Side-chain replacements in a minibinder against a plasmid stabilization protein

The target was a plasmid stabilization protein from Planctomycetota, or possibly one domain of it.

Target sequence: MATVNRSARAQQDLEAILDYLDAQNPETVDRFALKFDQMCNLYAAHPHIGASAEAYATNLRHFTVWNYAIFYRPIPEGIEIIRIIHGARDLPNLFE

Starting binder sequence: SKAERFRDLIEERLARKGSVTEDELRRAAREAGVPPEEFLRLFRRSGLSPNDPEFLSFARQFAAIYDDDPFDR

Predicted complex (target, then binder):
């Protein structure tokens, strides 16, 4: 069984995204949450299939859900989500 | 379901030929209604062989993401 952990900052990122989606169209919240969960579980089962993001931080990898980049690190039993960032943001500066 | 269809298409080819090429995987993904190039990208990164016991599970799990895809409705 693969583990999906979230850092404190990733939890804050996720909460902000869900709040934004709820304000725009509450029906998108459930759809995003479902796809987010399914993708996290796939990557937790196969931690090395994400694209390398080592340009930003050691051992960092990522995938996307809708327009959001999900940054994670492999851990022994799955993954830890580090950040969840809207794709229009300036990615190089978010890991300073 | 797309998950079962994708898995079944791959499993049929493996049973018949003992192997499956990337072109055949691309075709199976397209037929099952899942993104072929994204699947192949993840497959290449996985380090799995089509003969690995986990491969069919990996393919099914990938395809399941698209069974309730809101962009298909």
């Amino acid at each position: 069984m693969a583990t999906v952990n979230r850092s404190a900052r990733a939890q804050q990122d996720l909460e902000a995204i869900l709040d934004y989606l709820d304000a725009q169209n509450p029906e998108t919240v459930d759809r995003f949450a479902l796809k987010f969960d399914q993708m996290c579980n796939l990557y937790a089962a196969h931690p090395h299939i994400g694209a390398s993001a080592e340009a930003y931080a050691t051992n960092l990898r990522h995938f996307t859900v809708w327009n959001y980049a999900i940054f994670y690190r492999p851990i022994p039993e799955g993954i830890e989500i580090i950040r969840i960032i809207h794709g229009a943001r300036d990615l190089p500066n978010l890991f300073e | 379901s797309k998950a079962e269809r994708f898995r079944d298409l791959i499993e049929e080819r493996l049973a018949r030929k003992g192997s499956v090429t990337e072109d055949e995987l691309r075709r199976a993904a397209r037929e099952a209604g899942v993104p072929p190039e994204e699947f192949l990208r993840l497959f290449r990164r996985s380090g799995l062989s089509p003969n690995d016991p986990e491969f069919l599970s990996f393919a099914r799990q990938f395809a399941a993401i698209y069974d309730d895809d809101p962009f298909d409705r």

All structures and binding changes described here were computed predictions rather than experimental observations.

The first variant combined A64S and I65M in helix 4 of the binder. A64 had grazed target Q38, while I65 lay against target K35, Q38, M39 and L42. Predicted affinity fell sharply. No reliable binding arrangement emerged, perhaps because flexible methionine filled this site less well than branched isoleucine, although the serine may have contributed.

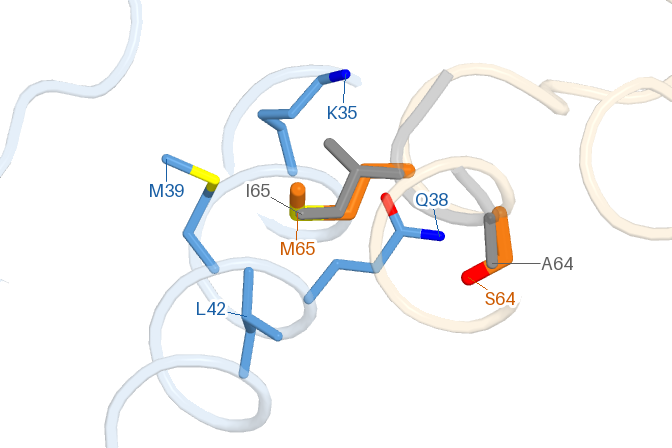
I65M and A64S near target K35, Q38, M39 and L42, with old side chains in gray, new ones in orange and target residues in blue. Only one of the repeated predictions is pictured each time, with dashes for its possible hydrogen bonds; the text goes by what most predictions agree on, which may be fewer bonds.

L42W and P70F replaced a helix 3 leucine resting on target Y43 and I49 and a loop proline touching target R31. Modelled binding declined steeply. The binder could not be placed with confidence, and either bulky ring may have crowded its site.

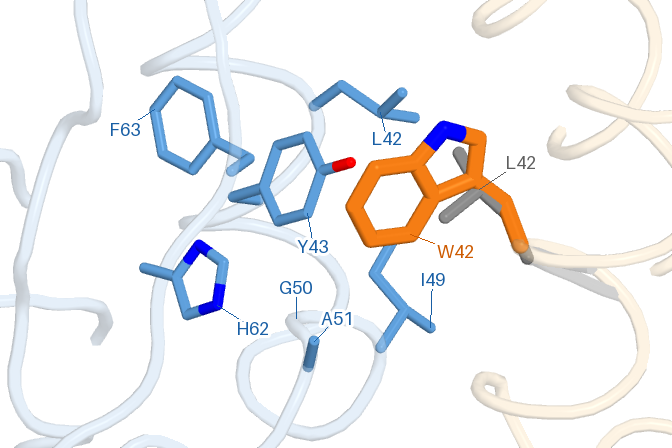
L42W near target Y43, I49 and F63.

Q61A shortened a helix 4 glutamine that lay on target L42. The variant likely ranked below the incumbent, still the starting design, as a binder. Its placement was uncertain, suggesting that alanine was too short to preserve the contact.

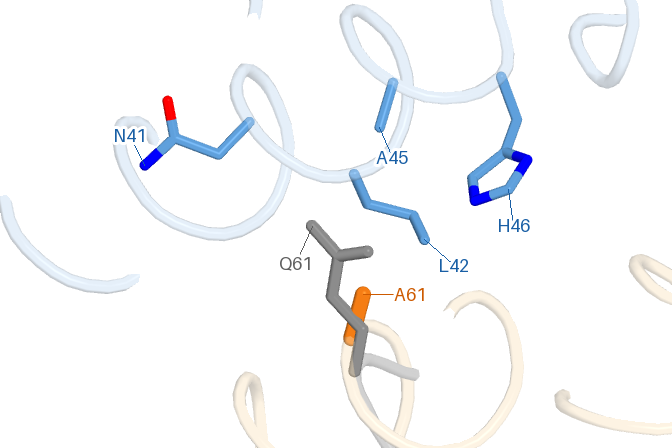
Q61A near target L42 and H46.

E24D in helix 2 was paired with R45E in helix 3. E24 had no lasting target contact, whereas R45 lay on target I49 and A51 and hydrogen-bonded to the I49 backbone. Predicted affinity rose, and this variant became the incumbent. The binder shifted, with E45 hydrogen-bonding to target T64 and D24 still free of contacts. Binder E38 gained a salt bridge to target K35, binder S46 met target I49, and binder L42 traded I49 for target M39, which binder I65 released. The new bond to the target's strand plausibly favored this arrangement, although R45E was not tested alone.

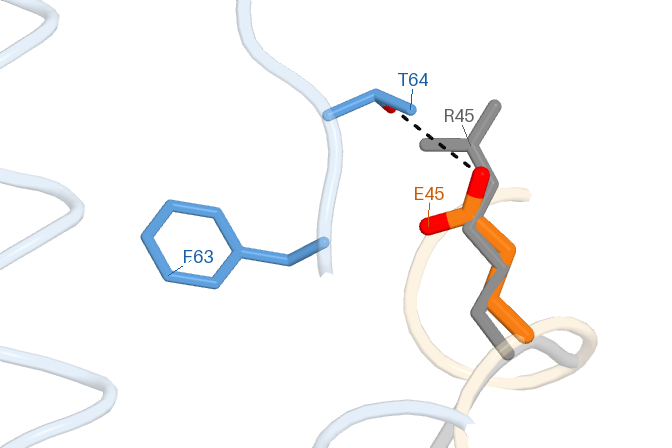
R45E near target F63 and T64.

E54Y and F62M both altered helix 4, where E54 hydrogen-bonded to target H46 and touched I49, and F62 rested on target L42. Computed binding weakened greatly. No dependable complex was obtained, which could reflect loss of the carboxylate, the aromatic ring or both.

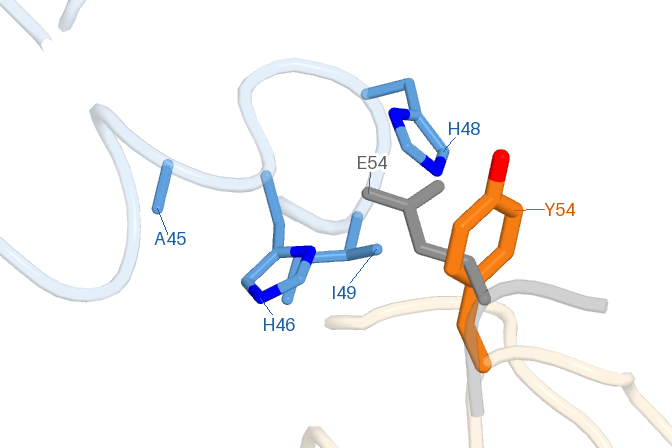
E54Y near target H46 and I49.

S19T added a methyl group to a loop residue with no persistent target contact. The variant likely ranked alongside the incumbent and was not retained. Threonine also stayed clear of the target, consistent with a neutral change.

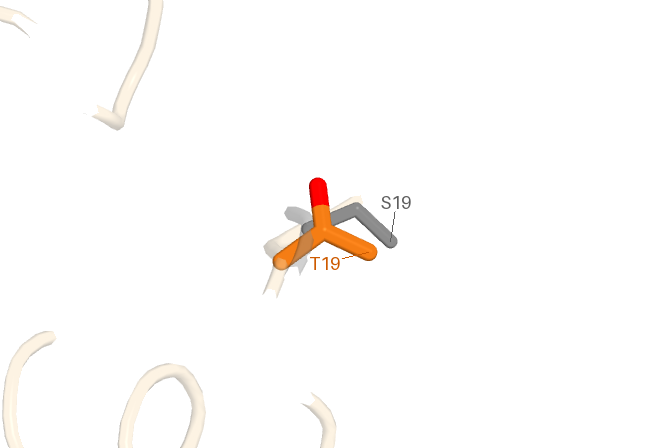
S19T, with no target residue close enough to be drawn.

I65D introduced a charge where isoleucine now rested on target Q38. Predicted affinity dropped markedly. The binder found no well-defined position, probably because a short carboxylate supplied little nonpolar surface and was costly to shield from water.

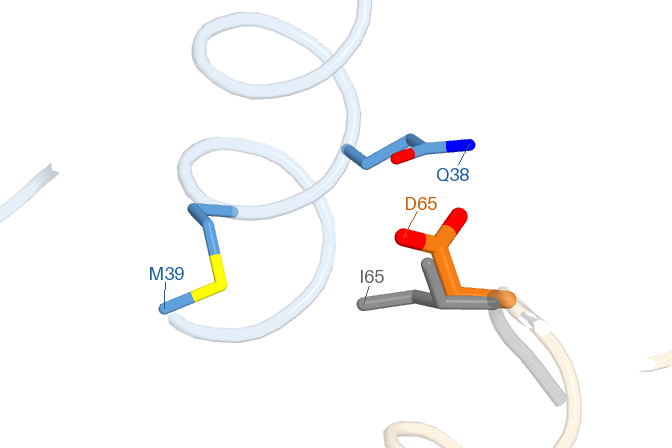
I65D near target Q38 and M39.

I10L changed a helix 1 residue that did not engage the target. Modelled binding improved, and the replacement was carried forward. L10 made no target contact either, but binder E45 gained packing on target F63, while binder E54, P70 and F71 lost packing on target H46, L34 and R31, respectively. These changes did not readily explain the result, which may have arisen within the binder's fold.

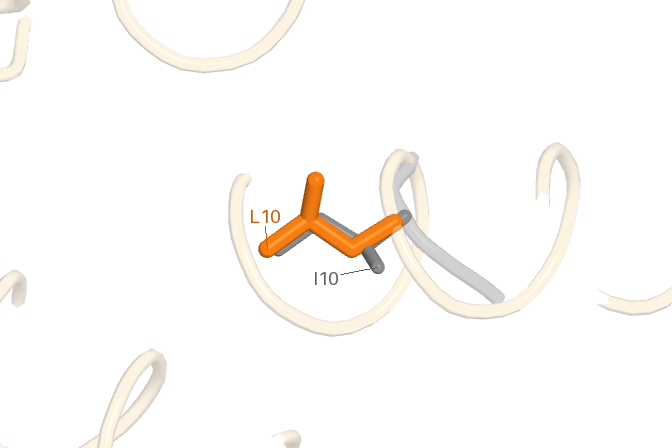
I10L, with no target residue close enough to be drawn.

E45D shortened the glutamate lying on target F63, and E54K reversed the charge of the residue that bonded to target H46 and touched I49. The variant likely bound far less well than the incumbent. D45 only brushed target I49 and A51, and K54 scarcely met H46. Binder F58 left target Y43, although binder P70 and F71 regained their contacts. Aspartate probably lacked reach and lysine could not accept a hydrogen bond, but their effects were not separated.

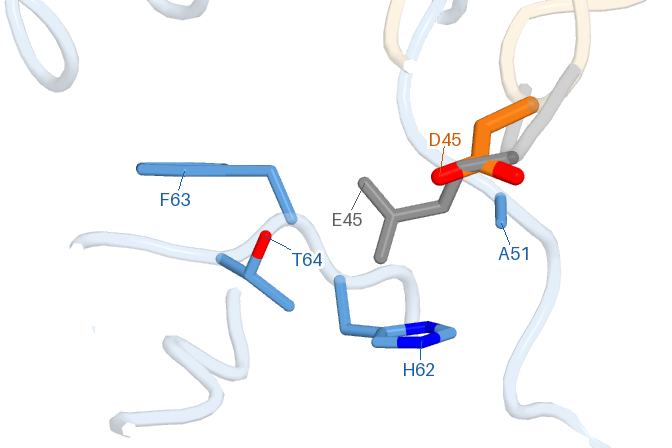
E45D near target A51, F63 and T64.

A15G altered a helix 1 residue without target contacts, and Q61Y replaced a glutamine now touching and hydrogen-bonding to target H46. Predicted affinity went down substantially. The complex was poorly defined. Glycine may have loosened the helix, or tyrosine, like alanine earlier, may have been a poor substitute for the amide.

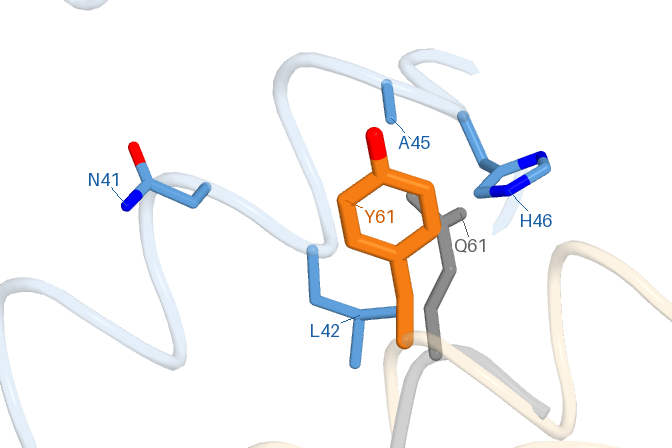
Q61Y near target L42 and H46.

R30E in helix 2 and F43M in helix 3 changed residues that had no stable hold on the target. Computed binding strengthened, and both entered the incumbent. Neither new side chain engaged the target, and the binder lost the salt bridge from E38 to target K35 and a hydrogen bond from R41 to target T64. The contacts therefore left the gain unexplained.

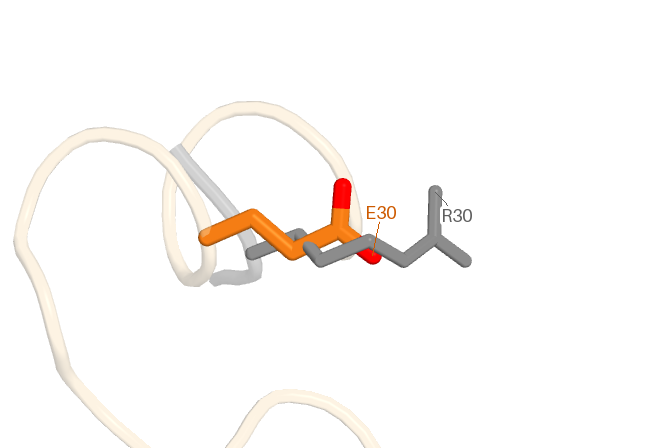
R30E, with no target residue close enough to be drawn.

E54Y was next combined with A63L, also in helix 4. E54 still bonded to target H46 and touched I49, while A63 had no regular partner. The variant likely ranked far below the incumbent. No convincing complex formed, again suggesting a preference for glutamate at 54, although that position was never changed alone.

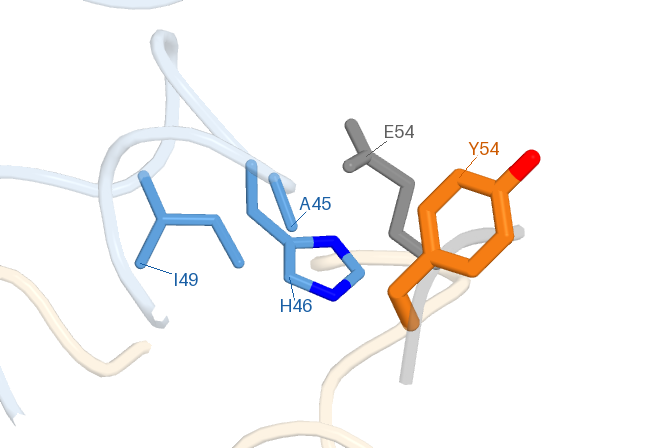
E54Y near target A45, H46 and I49.

D69Y replaced a loop aspartate that only skimmed target L34. Predicted affinity decreased sharply. The binder adopted a different orientation, in which Y69 had no lasting contact. So slight an original contact could hardly explain this, and aspartate may instead have shaped the loop.

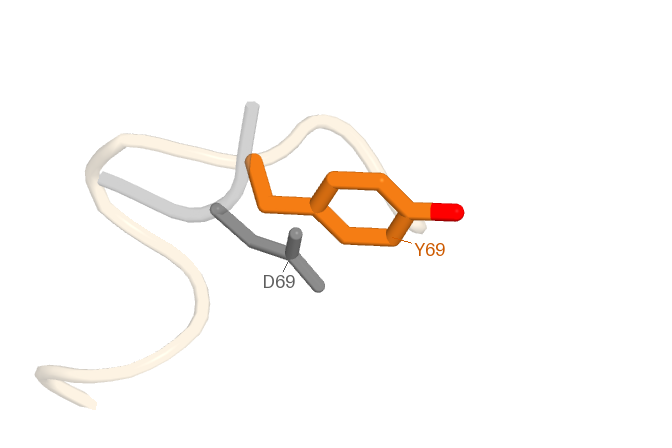
D69Y, with no target residue close enough to be drawn.

F71R exchanged a loop phenylalanine, packed against target R31 and L34, for arginine. Modelled binding deteriorated greatly. The binder sat differently and R71 did not engage the target. The ring had probably covered leucine and the aliphatic stem of R31, a surface ill suited to another positive charge.

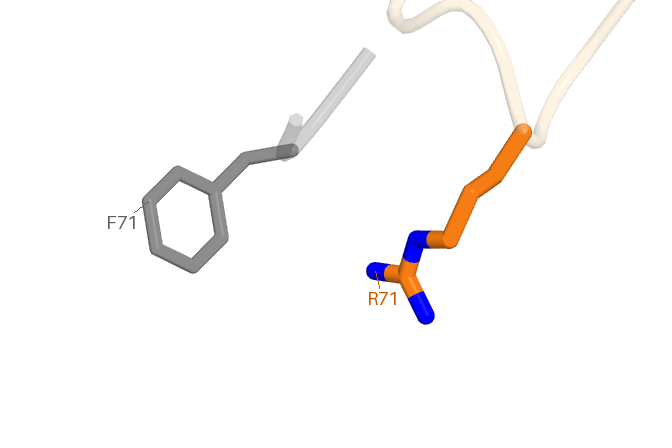
F71R, with no target residue close enough to be drawn.

I65A and F71A trimmed the side chains resting on target Q38 and on target R31 and L34, respectively. The expected binding was much weaker than the incumbent's. No trustworthy placement remained, consistent with a need for nonpolar bulk at one or both sites.

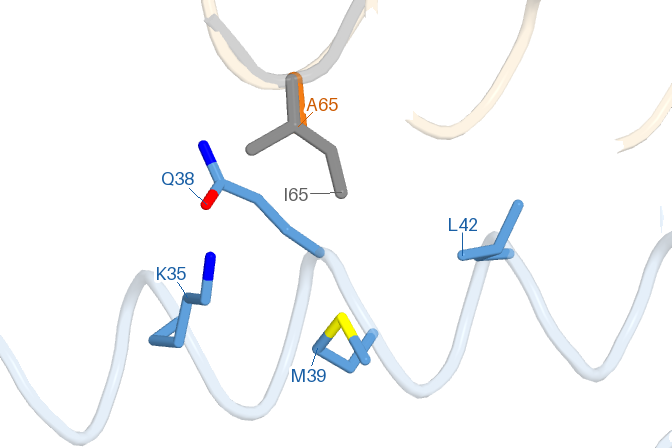
I65A near target K35, Q38, M39 and L42.

E45L replaced the glutamate that lay on target F63 and hydrogen-bonded to the side chain and backbone of target T64. Predicted affinity fell steeply. L45 merely grazed target A51, binder R41 moved its bond from the T64 backbone to the side chain, and binder E54 left target I49. This single replacement suggested that the site required polar bonding, which leucine could not provide.

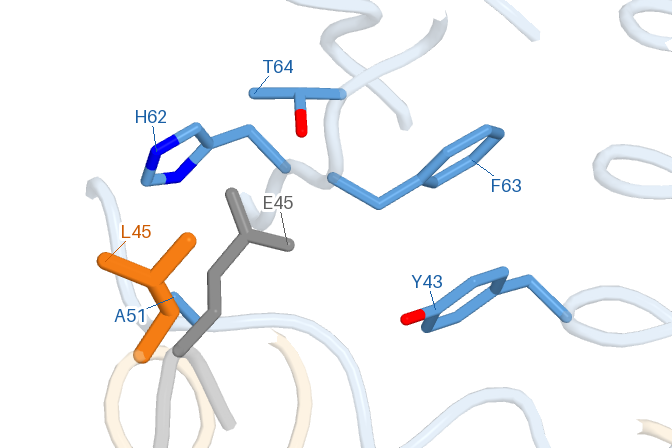
E45L near target A51, F63 and T64.

S46M enlarged a helix 3 serine touching target I49, and P70R replaced the proline lying on target L34. Computed binding declined severely. The binder's position was unresolved. Methionine may have been too large, or arginine may have relaxed the loop and repelled nearby target R31 and K35.

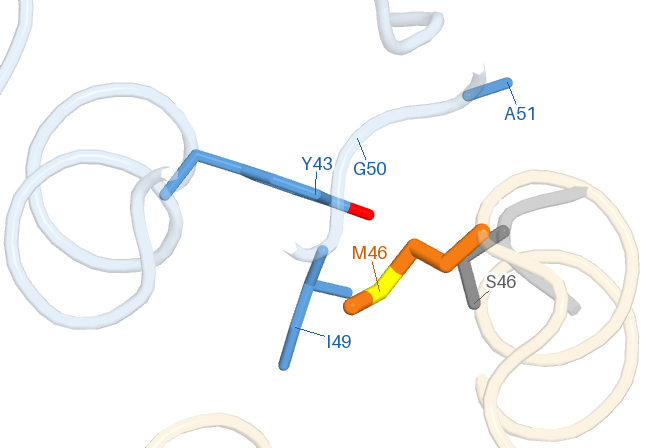
S46M near target Y43, I49 and A51.

E45N and F71L altered the binder's contacts with target F63 and T64 and with target R31 and L34, respectively. The variant likely ranked far beneath the incumbent. N45 hardly reached target A51 and L71 held no contact, while binder R41 lost the T64 backbone and binder E54 lost target I49. Both side chains were plausibly too short, though neither was tested alone.

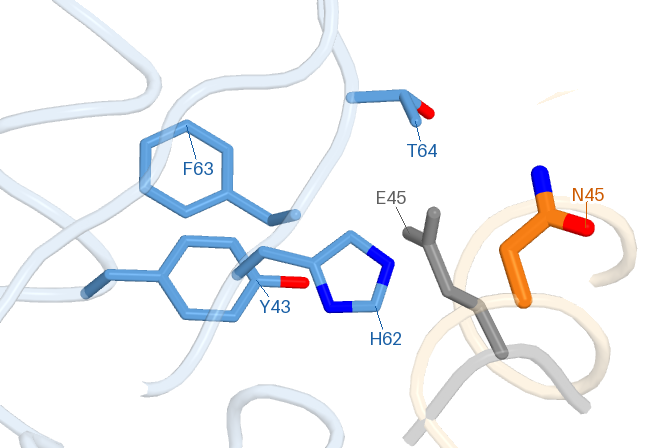
E45N near target F63 and T64.

Y66D removed a helix 4 tyrosine hydrogen-bonded to target K35, and P70M replaced the proline on target L34. Predicted affinity went down markedly. The binder shifted, with D66 forming a backbone-mediated hydrogen bond to target Q38 and M70 lying on target W66. Binder R41 and E45 lost the T64 backbone, and E45 also left target F63, so the new contacts apparently did not offset the loosened hold on the strand.

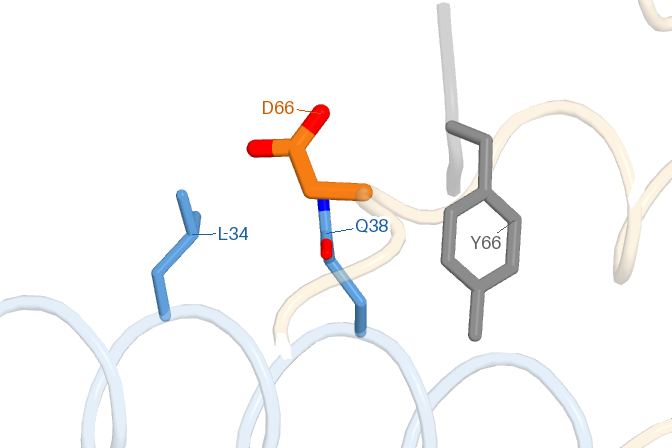
Y66D near target L34 and Q38.

The best design overall carried I10L, E24D, R30E, F43M and R45E. It was predicted to bind far better than the starting design, with a confidently modelled interface.

Final binder sequence: SKAERFRDLLEERLARKGSVTEDDLRRAAEEAGVPPEEFLRLMRESGLSPNDPEFLSFARQFAAIYDDDPFDR

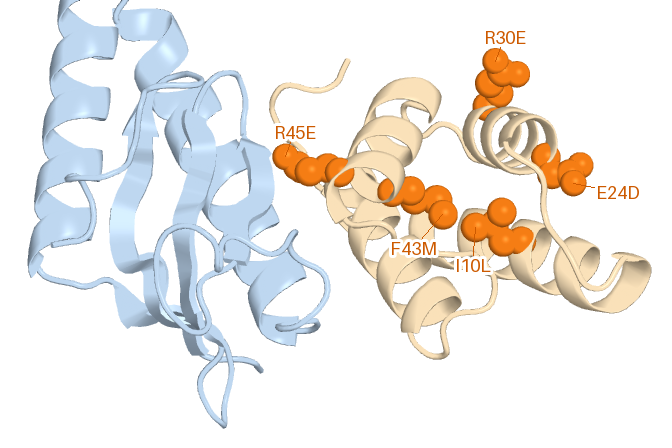
The final complex, with the target in pale blue, the binder in pale orange and side chains that differ from the start as orange spheres.

Taken together, the predictions favored glutamate at binder position 45, long enough to lie on target F63 and bond to T64, with binder R41 also holding the T64 backbone. They favored hydrogen-bonding partners for target H46, supplied by binder E54 and Q61, and nonpolar side chains along the target's helix, notably binder I65 on Q38 and F71 on R31 and L34. Binder F58 covered target L42, Y43, H46 and I49 but was never varied. Support for binder L42, S46, E54, F62, Y66 and P70 came only from paired replacements. The predictions disfavored shorter or nonpolar residues at binder position 45, charge at 65 or 71, alanine at 61 and tyrosine at 69. With this interface left in place, the later predicted gains came from residues that did not touch the target.